An arginine juts from a helix of the target, the acyl carrier protein of the Sinorhizobium/Ensifer group, placing a positive charge beside a greasy patch of valines. A 75-residue minibinder is modelled with its first and third helices across this surface. Structures and outcomes alike are computed, so every verdict here reflects a predicted interface and no measurement of affinity.

Target sequence: MSDHQLYLSQVADVIRELFDEYDGPITLETTARDVPQWDSLSNVRLMVLIEQELAVRFSTAEVQGFKNLGSLIDAVVKRKQN

Starting binder sequence: SEEESVAEEVRKVILTGDASLSELYNLKGRLENIVANYEAKLANGTITEEEKLAYKQFQFYLAFIKSEIAKKENQ

Predicted starting complex, target first:
Amino acid sequence: MSDHQLYLSQVADVIRELFDEYDGPITLETTARDVPQWDSLSNVRLMVLIEQELAVRFSTAEVQGFKNLGSLIDAVVKRKQN
Amino acid sequence: SEEESVAEEVRKVILTGDASLSELYNLKGRLENIVANYEAKLANGTITEEEKLAYKQFQFYLAFIKSEIAKKENQ
């Protein structure tokens, strides 16, 4: 399993737990638009939960710049590499 | 920094779910100050592109804390 697939799996678990009414696909292309429960306030909760689960910290600017889960996971991979 | 400290306190509110109204109002005031500082930079043309993203994030933190206060006051 690639690092991207591993982190996507972990992020997907967080998303499924927080957005428990969503049963659609979760992929690297997934955005907040795809998930009805995912709005600006729940995004605050989601980012904190992802940071805790993956043991990373995003800057406040990074959080606002993520285009989809792929860009979030790219940031995780970069931080895990030092 | 005050921004890092406030962001950490918001994280604690999310992770524990255990903030008092007094703590939430303290955070609200600190977030209002942070947002106002960014608004001043925007108004005088000194804000950077990175700072615009941080400004948006602190606006969301403020909205989140206001929502938490409303929940506690309505319960």

The binder's first helix faces target Val48, Glu51 and Arg57, its third follows the target from Thr60 to Gln64, and both reach Val44 and the jutting Arg45. Each mutation is made in the working design, the best binder so far.

Leu15Met, in the first helix, has a negative predicted effect. The leucine rests against target Val48 and Gln52, whereas the mutant cannot be placed reliably. Methionine is also hydrophobic, so its longer, more flexible shape may be the difficulty.

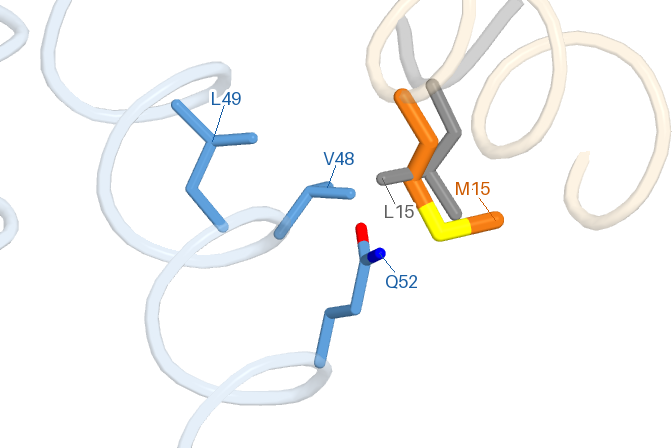
Leu15Met is shown with the old side chain gray, the new one orange, and target Val48, Leu49 and Gln52 blue. The close-ups each come from a single predicted structure, whose polar contacts are dashed; only those that persist from model to model count as bonds in the text.

Gln57Leu, in the third helix, leaves the modelled interface about as good as before. The glutamine lies against target Thr60, Val63 and Gln64 and hydrogen-bonds to Gln64; leucine, with no polar tip, keeps only Thr60. Binder Ile14 and Phe64 also lose target Val44, and binder Glu68 loses its salt bridge to Arg45. The contacts do not explain why this costs so little, and Gln57 stays.

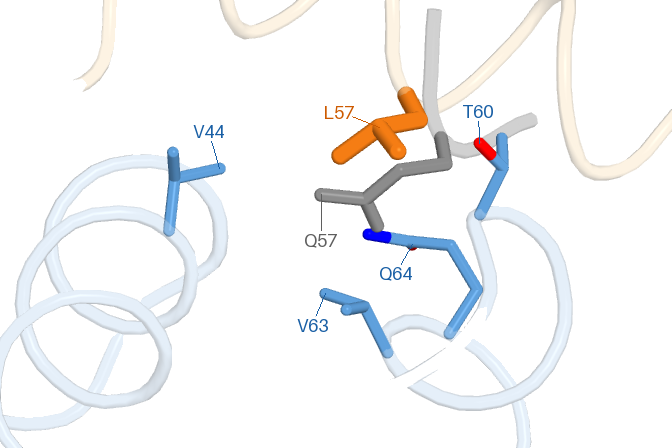
Gln57Leu is shown with target Val44, Thr60, Val63 and Gln64.

With Arg11Tyr, the modelled interface deteriorates sharply. This first-helix arginine lies along target Val48 and Arg57 and forms a salt bridge with Glu51, despite the like charge of Arg57 nearby. The mutant has no dependable pose, perhaps because a rigid, neutral ring cannot replace a long chain with a charged tip.

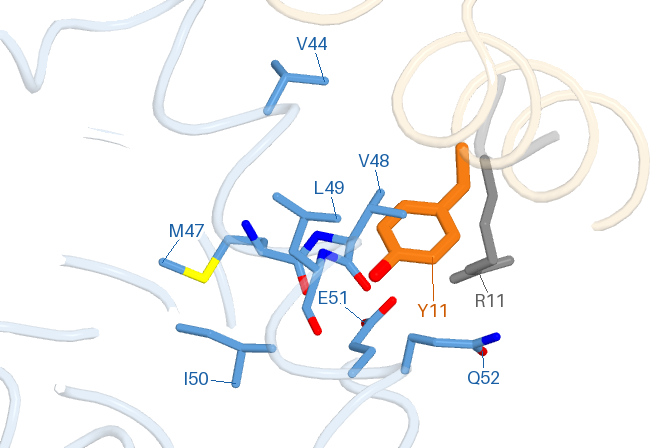
Arg11Tyr is laid onto the earlier pose, near target Val44, Val48, Glu51 and Gln52.

The predicted effect of Glu50Asp is roughly neutral. The third-helix glutamate only grazes target Ala61, and the shorter aspartate makes no lasting contact. There seems little to lose, and Glu50 remains.

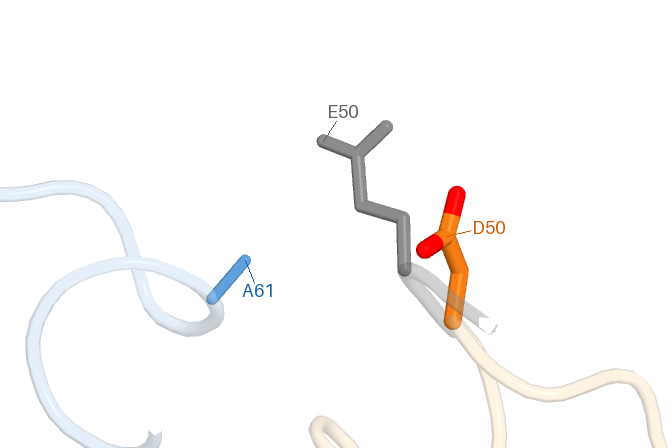
Glu50Asp appears beside target Ala61.

Arg11Glu has a strongly negative predicted effect. The arginine's pairing with target Glu51 gives way to a complex that cannot be modelled with confidence. An acid might seem a good partner for target Arg57, but it would probably also face repulsion from Glu51.

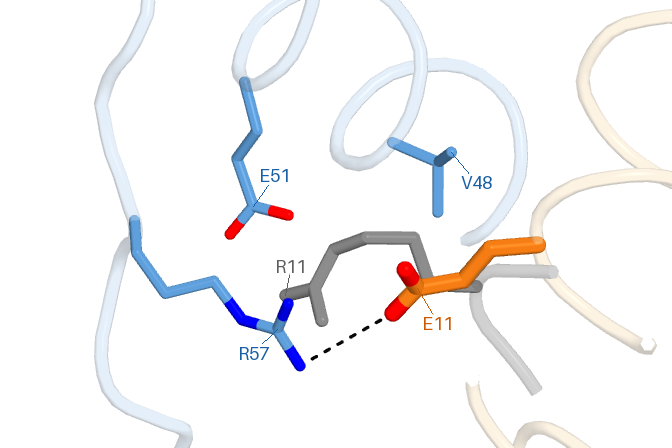
Arg11Glu is shown with target Val48, Glu51 and Arg57.

Glu9Ala improves the modelled interface and enters the working design. Neither side chain touches the target steadily, so contacts do not explain the gain. Alanine favors helices and may steady the first helix.

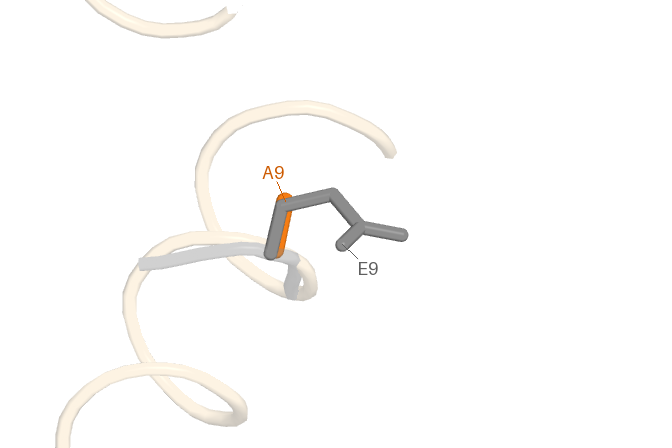
Glu9Ala is shown with no target residue close enough to draw.

The predicted effect of Val10Ile is strongly positive, and the mutation is carried forward. Both side chains merely brush target Val44 from the first helix. Elsewhere, binder Leu53 gains contact with target Gly65, while binder Phe64 leaves Arg45. The extra carbon may adjust how the helices sit, though these small changes hardly account for so large a gain.

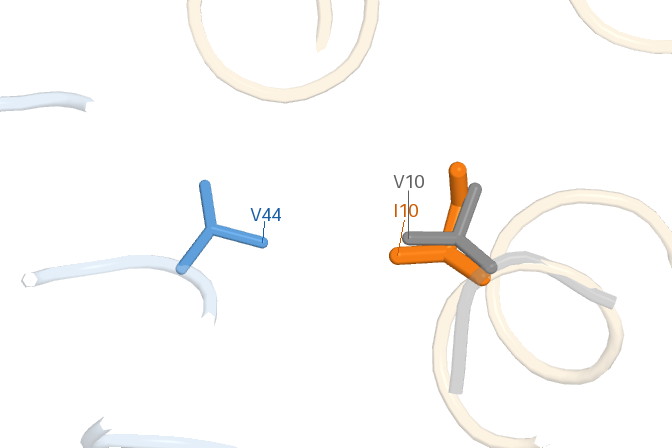
Val10Ile appears beside target Val44.

Lys66Glu makes little difference to the modelled interface and is not kept. This third-helix position has no lasting target contact with either charge, which probably explains its tolerance.

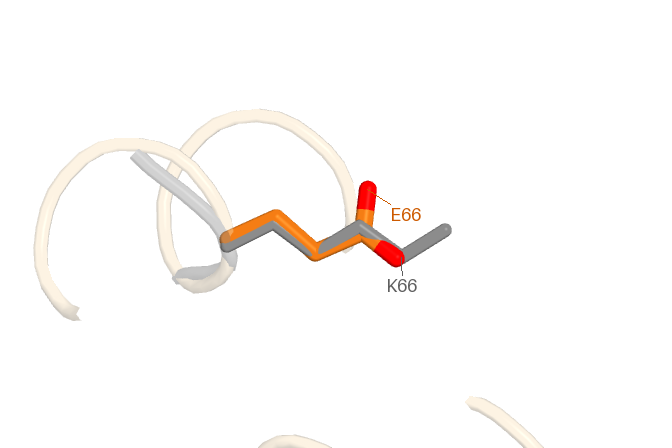
Lys66Glu is shown with no target residue in drawing range.

The modelled interface deteriorates severely with Ile14Lys. From the first helix, isoleucine nestles against target Val44, Arg45 and Val48, but the mutant yields no trustworthy pose. Lysine would plausibly push a long, positively charged chain among the valines and toward the like charge of Arg45.

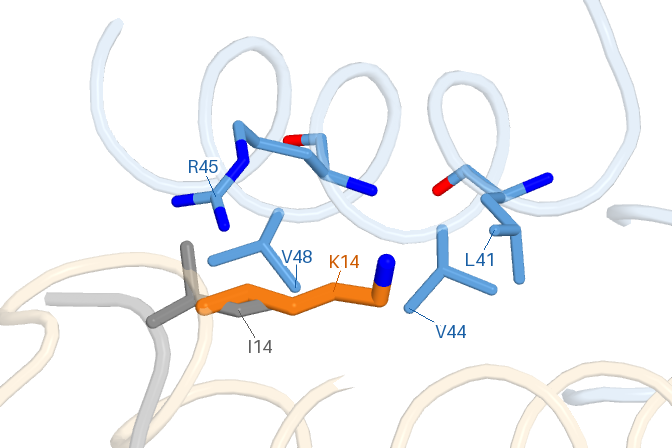
Ile14Lys is laid onto the earlier pose, with target Leu41, Val44, Arg45 and Val48.

Phe60Asp has a positive predicted effect and joins the working design. The third-helix phenylalanine leans on target Ser40 and Gln64, both polar. Aspartate instead hydrogen-bonds to Gln64, and binder Arg11 gains a hydrogen bond to the backbone of Phe58, in a target loop. A small polar group appears to suit this spot better than an aromatic ring.

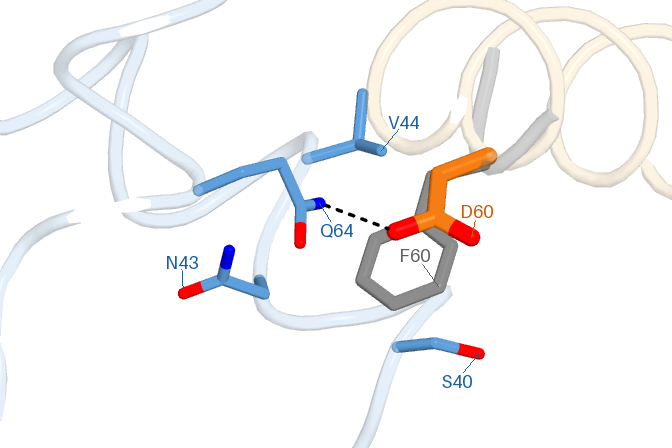
Phe60Asp is shown with target Ser40, Asn43, Val44 and Gln64.

With Asn44Asp, in the binder's second helix, the modelled interface holds about level. Neither residue engages the target steadily, and binder Glu50 slips off target Ala61 at no evident cost. The asparagine is retained.

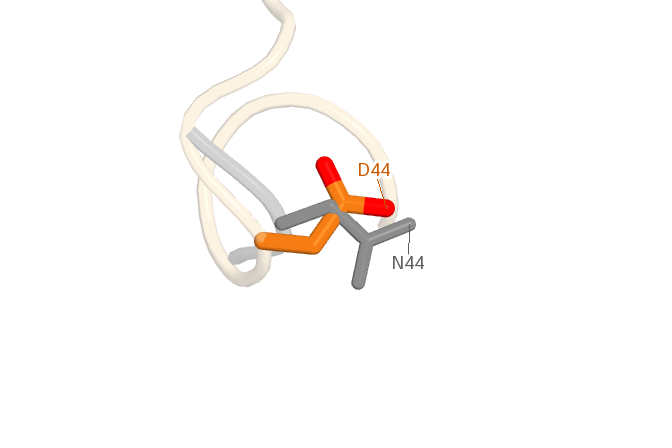
Binder Asn44Asp has no target residue near enough to be drawn.

For Ile14Tyr, the predicted effect is strongly negative. No reliable arrangement replaces the isoleucine's fit against target Val44, Arg45 and Val48. Tyrosine is uncharged, which suggests that excess bulk can be a problem here even without a charge.

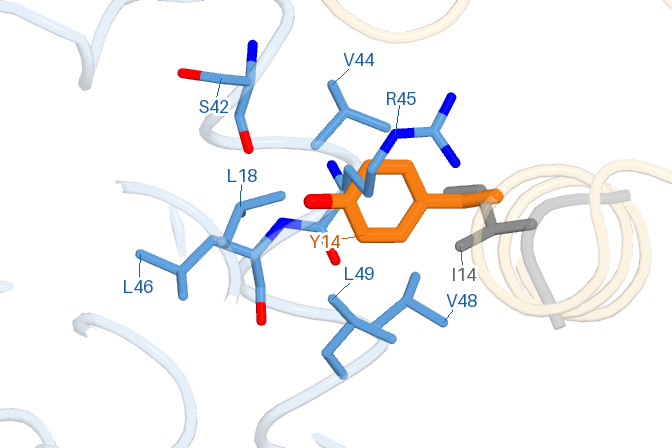
Ile14Tyr is laid onto the earlier pose, near target Val44, Arg45, Val48 and Leu49.

Ser67Asp is essentially neutral in its predicted effect. The third-helix serine skims target Leu41, and aspartate sits more fully against it. A carboxylate presumably gains little from a hydrocarbon neighbor, and Ser67 stays.

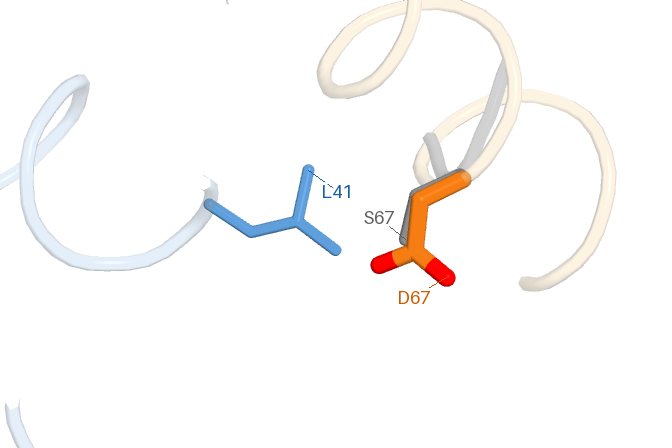
Ser67Asp appears beside target Leu41.

Ile14Leu makes the modelled interface deteriorate. Leucine touches target Val44, Arg45 and Val48 just as isoleucine does, yet binder Arg11 loses its hydrogen bond to the target Phe58 backbone. Moving the side chain's branch outward may crowd the patch and nudge the first helix.

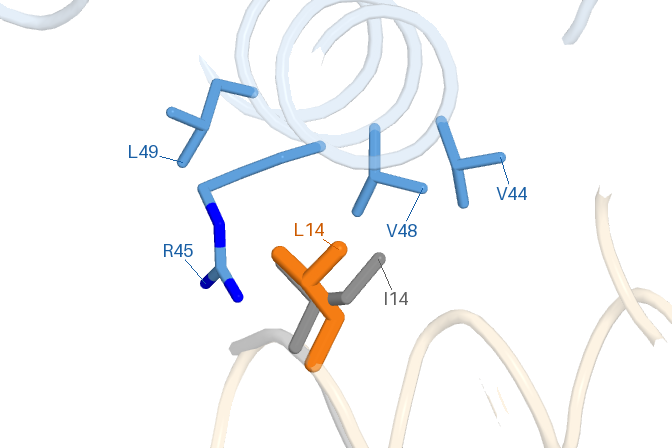
Ile14Leu is shown with target Val44, Arg45, Val48 and Leu49.

Arg11Tyr, now made in the updated working design, again has a strongly negative predicted effect. The binder shifts, and tyrosine meets target Val44 in place of Val48, Glu51, Arg57 and Phe58. Binder Ile14, Leu15 and Glu50 lose target Val48, Gln52 and Ala61, respectively. New contacts from binder Asp60 to target Ser40 and from binder Phe64 to target Leu41 do not compensate, suggesting that the arginine helps hold the binder in register.

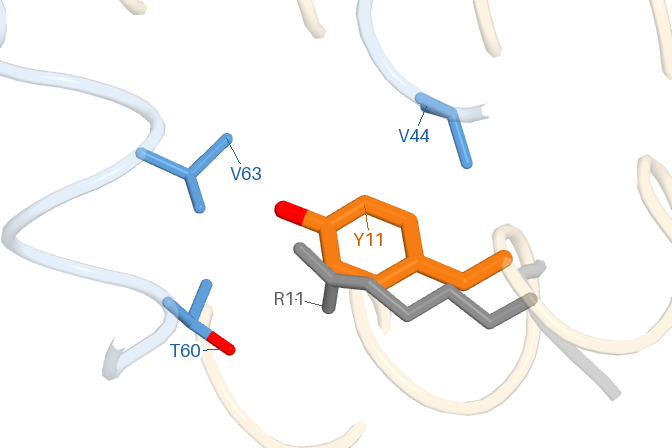
Arg11Tyr is shown with the old binder laid onto the new pose, near target Val44, Thr60 and Val63.

The modelled interface deteriorates with Glu68Pro. The salt bridge to target Arg45 disappears, as does the bond from binder Arg11 to target Phe58, although binder Lys71 is no longer near the like charge of Arg45. Since Gln57Leu loses the same bridge harmlessly, proline's tendency to distort a helix may be partly responsible.

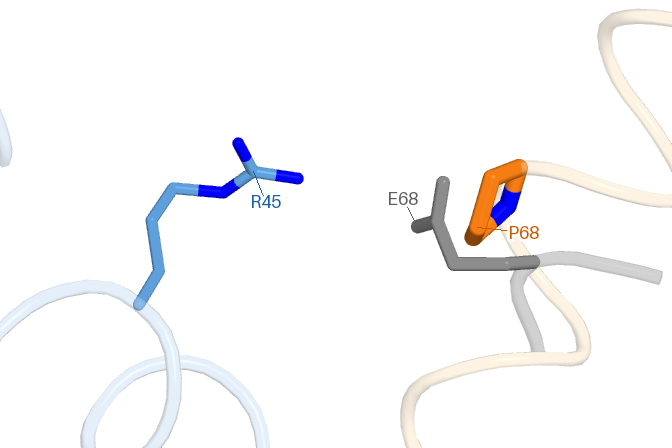
Glu68Pro appears beside target Arg45.

Phe64Ile, in the third helix, carries a negative predicted effect. Isoleucine keeps the ring's contact with target Val44 and adds Arg45. Binder Leu53 and Lys56 gain hydrogen bonds to target Gln64 and Ser40, respectively, and binder Asp60 reaches Val44. However, binder Arg11, Ile14 and Glu50 let go of target Phe58, Val44 and Ala61, respectively. The ring may support an arrangement worth more than the added contacts.

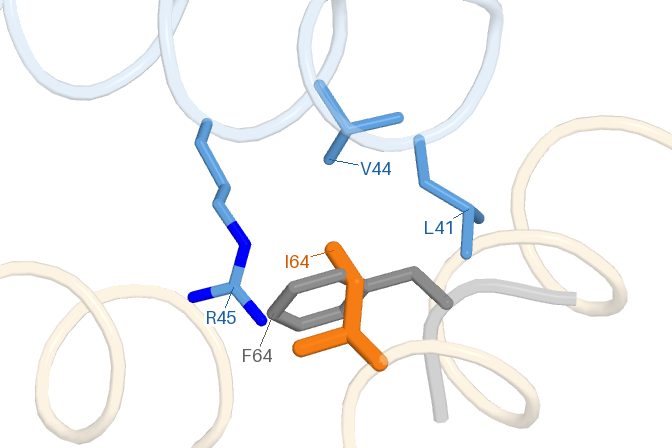
Phe64Ile is shown with target Leu41, Val44 and Arg45.

With Leu15Gly, the modelled interface deteriorates. Leucine covers target Val48 and Gln52, while glycine scarcely reaches Gln52. Binder Ile14 picks up target Leu49, but binder Arg11, Glu50 and Tyr61 part from target Phe58, Ala61 and Thr60, respectively. Lost packing and a more flexible helix could both contribute.

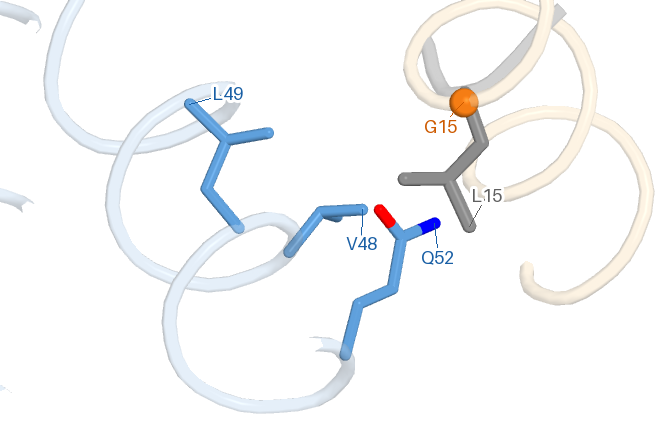
Leu15Gly is shown with target Val48, Leu49 and Gln52.

Ile14Ala has almost no predicted effect and is not adopted. Alanine keeps target Val48 but gives up Val44 and Arg45, and binder Glu50 loses target Ala61. Set beside lysine, tyrosine and leucine, this suggests that the position forgives a small side chain more readily than an ill-fitting one.

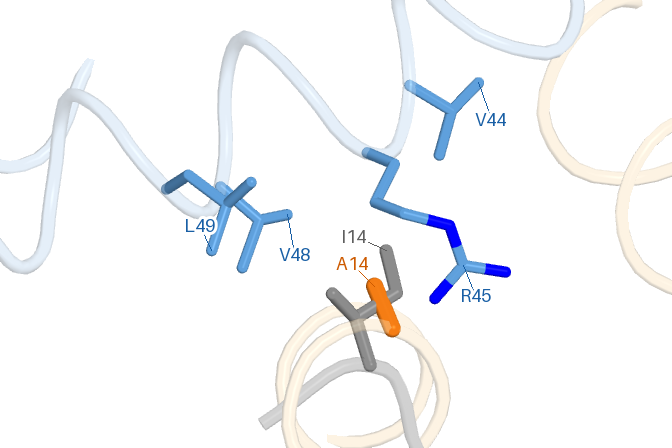
Ile14Ala is shown with target Val44, Arg45, Val48 and Leu49.

The best design overall is Glu9Ala/Val10Ile/Phe60Asp, whose interface is modelled with confidence and improves greatly on the start.

Final binder sequence: SEEESVAEAIRKVILTGDASLSELYNLKGRLENIVANYEAKLANGTITEEEKLAYKQFQDYLAFIKSEIAKKENQ

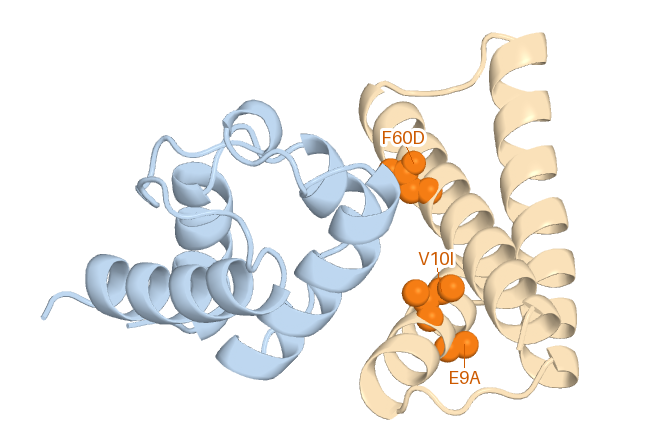
The final complex has the target in pale blue and the binder in pale orange, with the Glu9Ala/Val10Ile/Phe60Asp side chains as orange spheres.

On the binder's first helix, the predictions favor arginine at position 11, reaching target Glu51 and the Phe58 backbone. Over the hydrophobic patch around target Val48, they favor isoleucine or alanine at 14 and leucine at 15. Alanine at 9 and especially isoleucine at 10 also help, with little or no direct contact.

On the third helix, they favor a small hydrogen-bond acceptor, aspartate, at 60 facing target Gln64, phenylalanine at 64 against Val44, and glutamate over proline at 68 near Arg45. Binder Leu53, Lys56, Phe58 and Tyr61 supply further packing but are untested, while binder positions 44, 50, 57, 66 and 67 tolerate the mutations tried. The predictions weigh most heavily against an aromatic or acidic residue at 11 and a long, charged or bulky one at 14. They also disfavor leucine at 14, methionine or glycine at 15, and isoleucine at 64, so shape appears to matter here as well as hydrophobicity.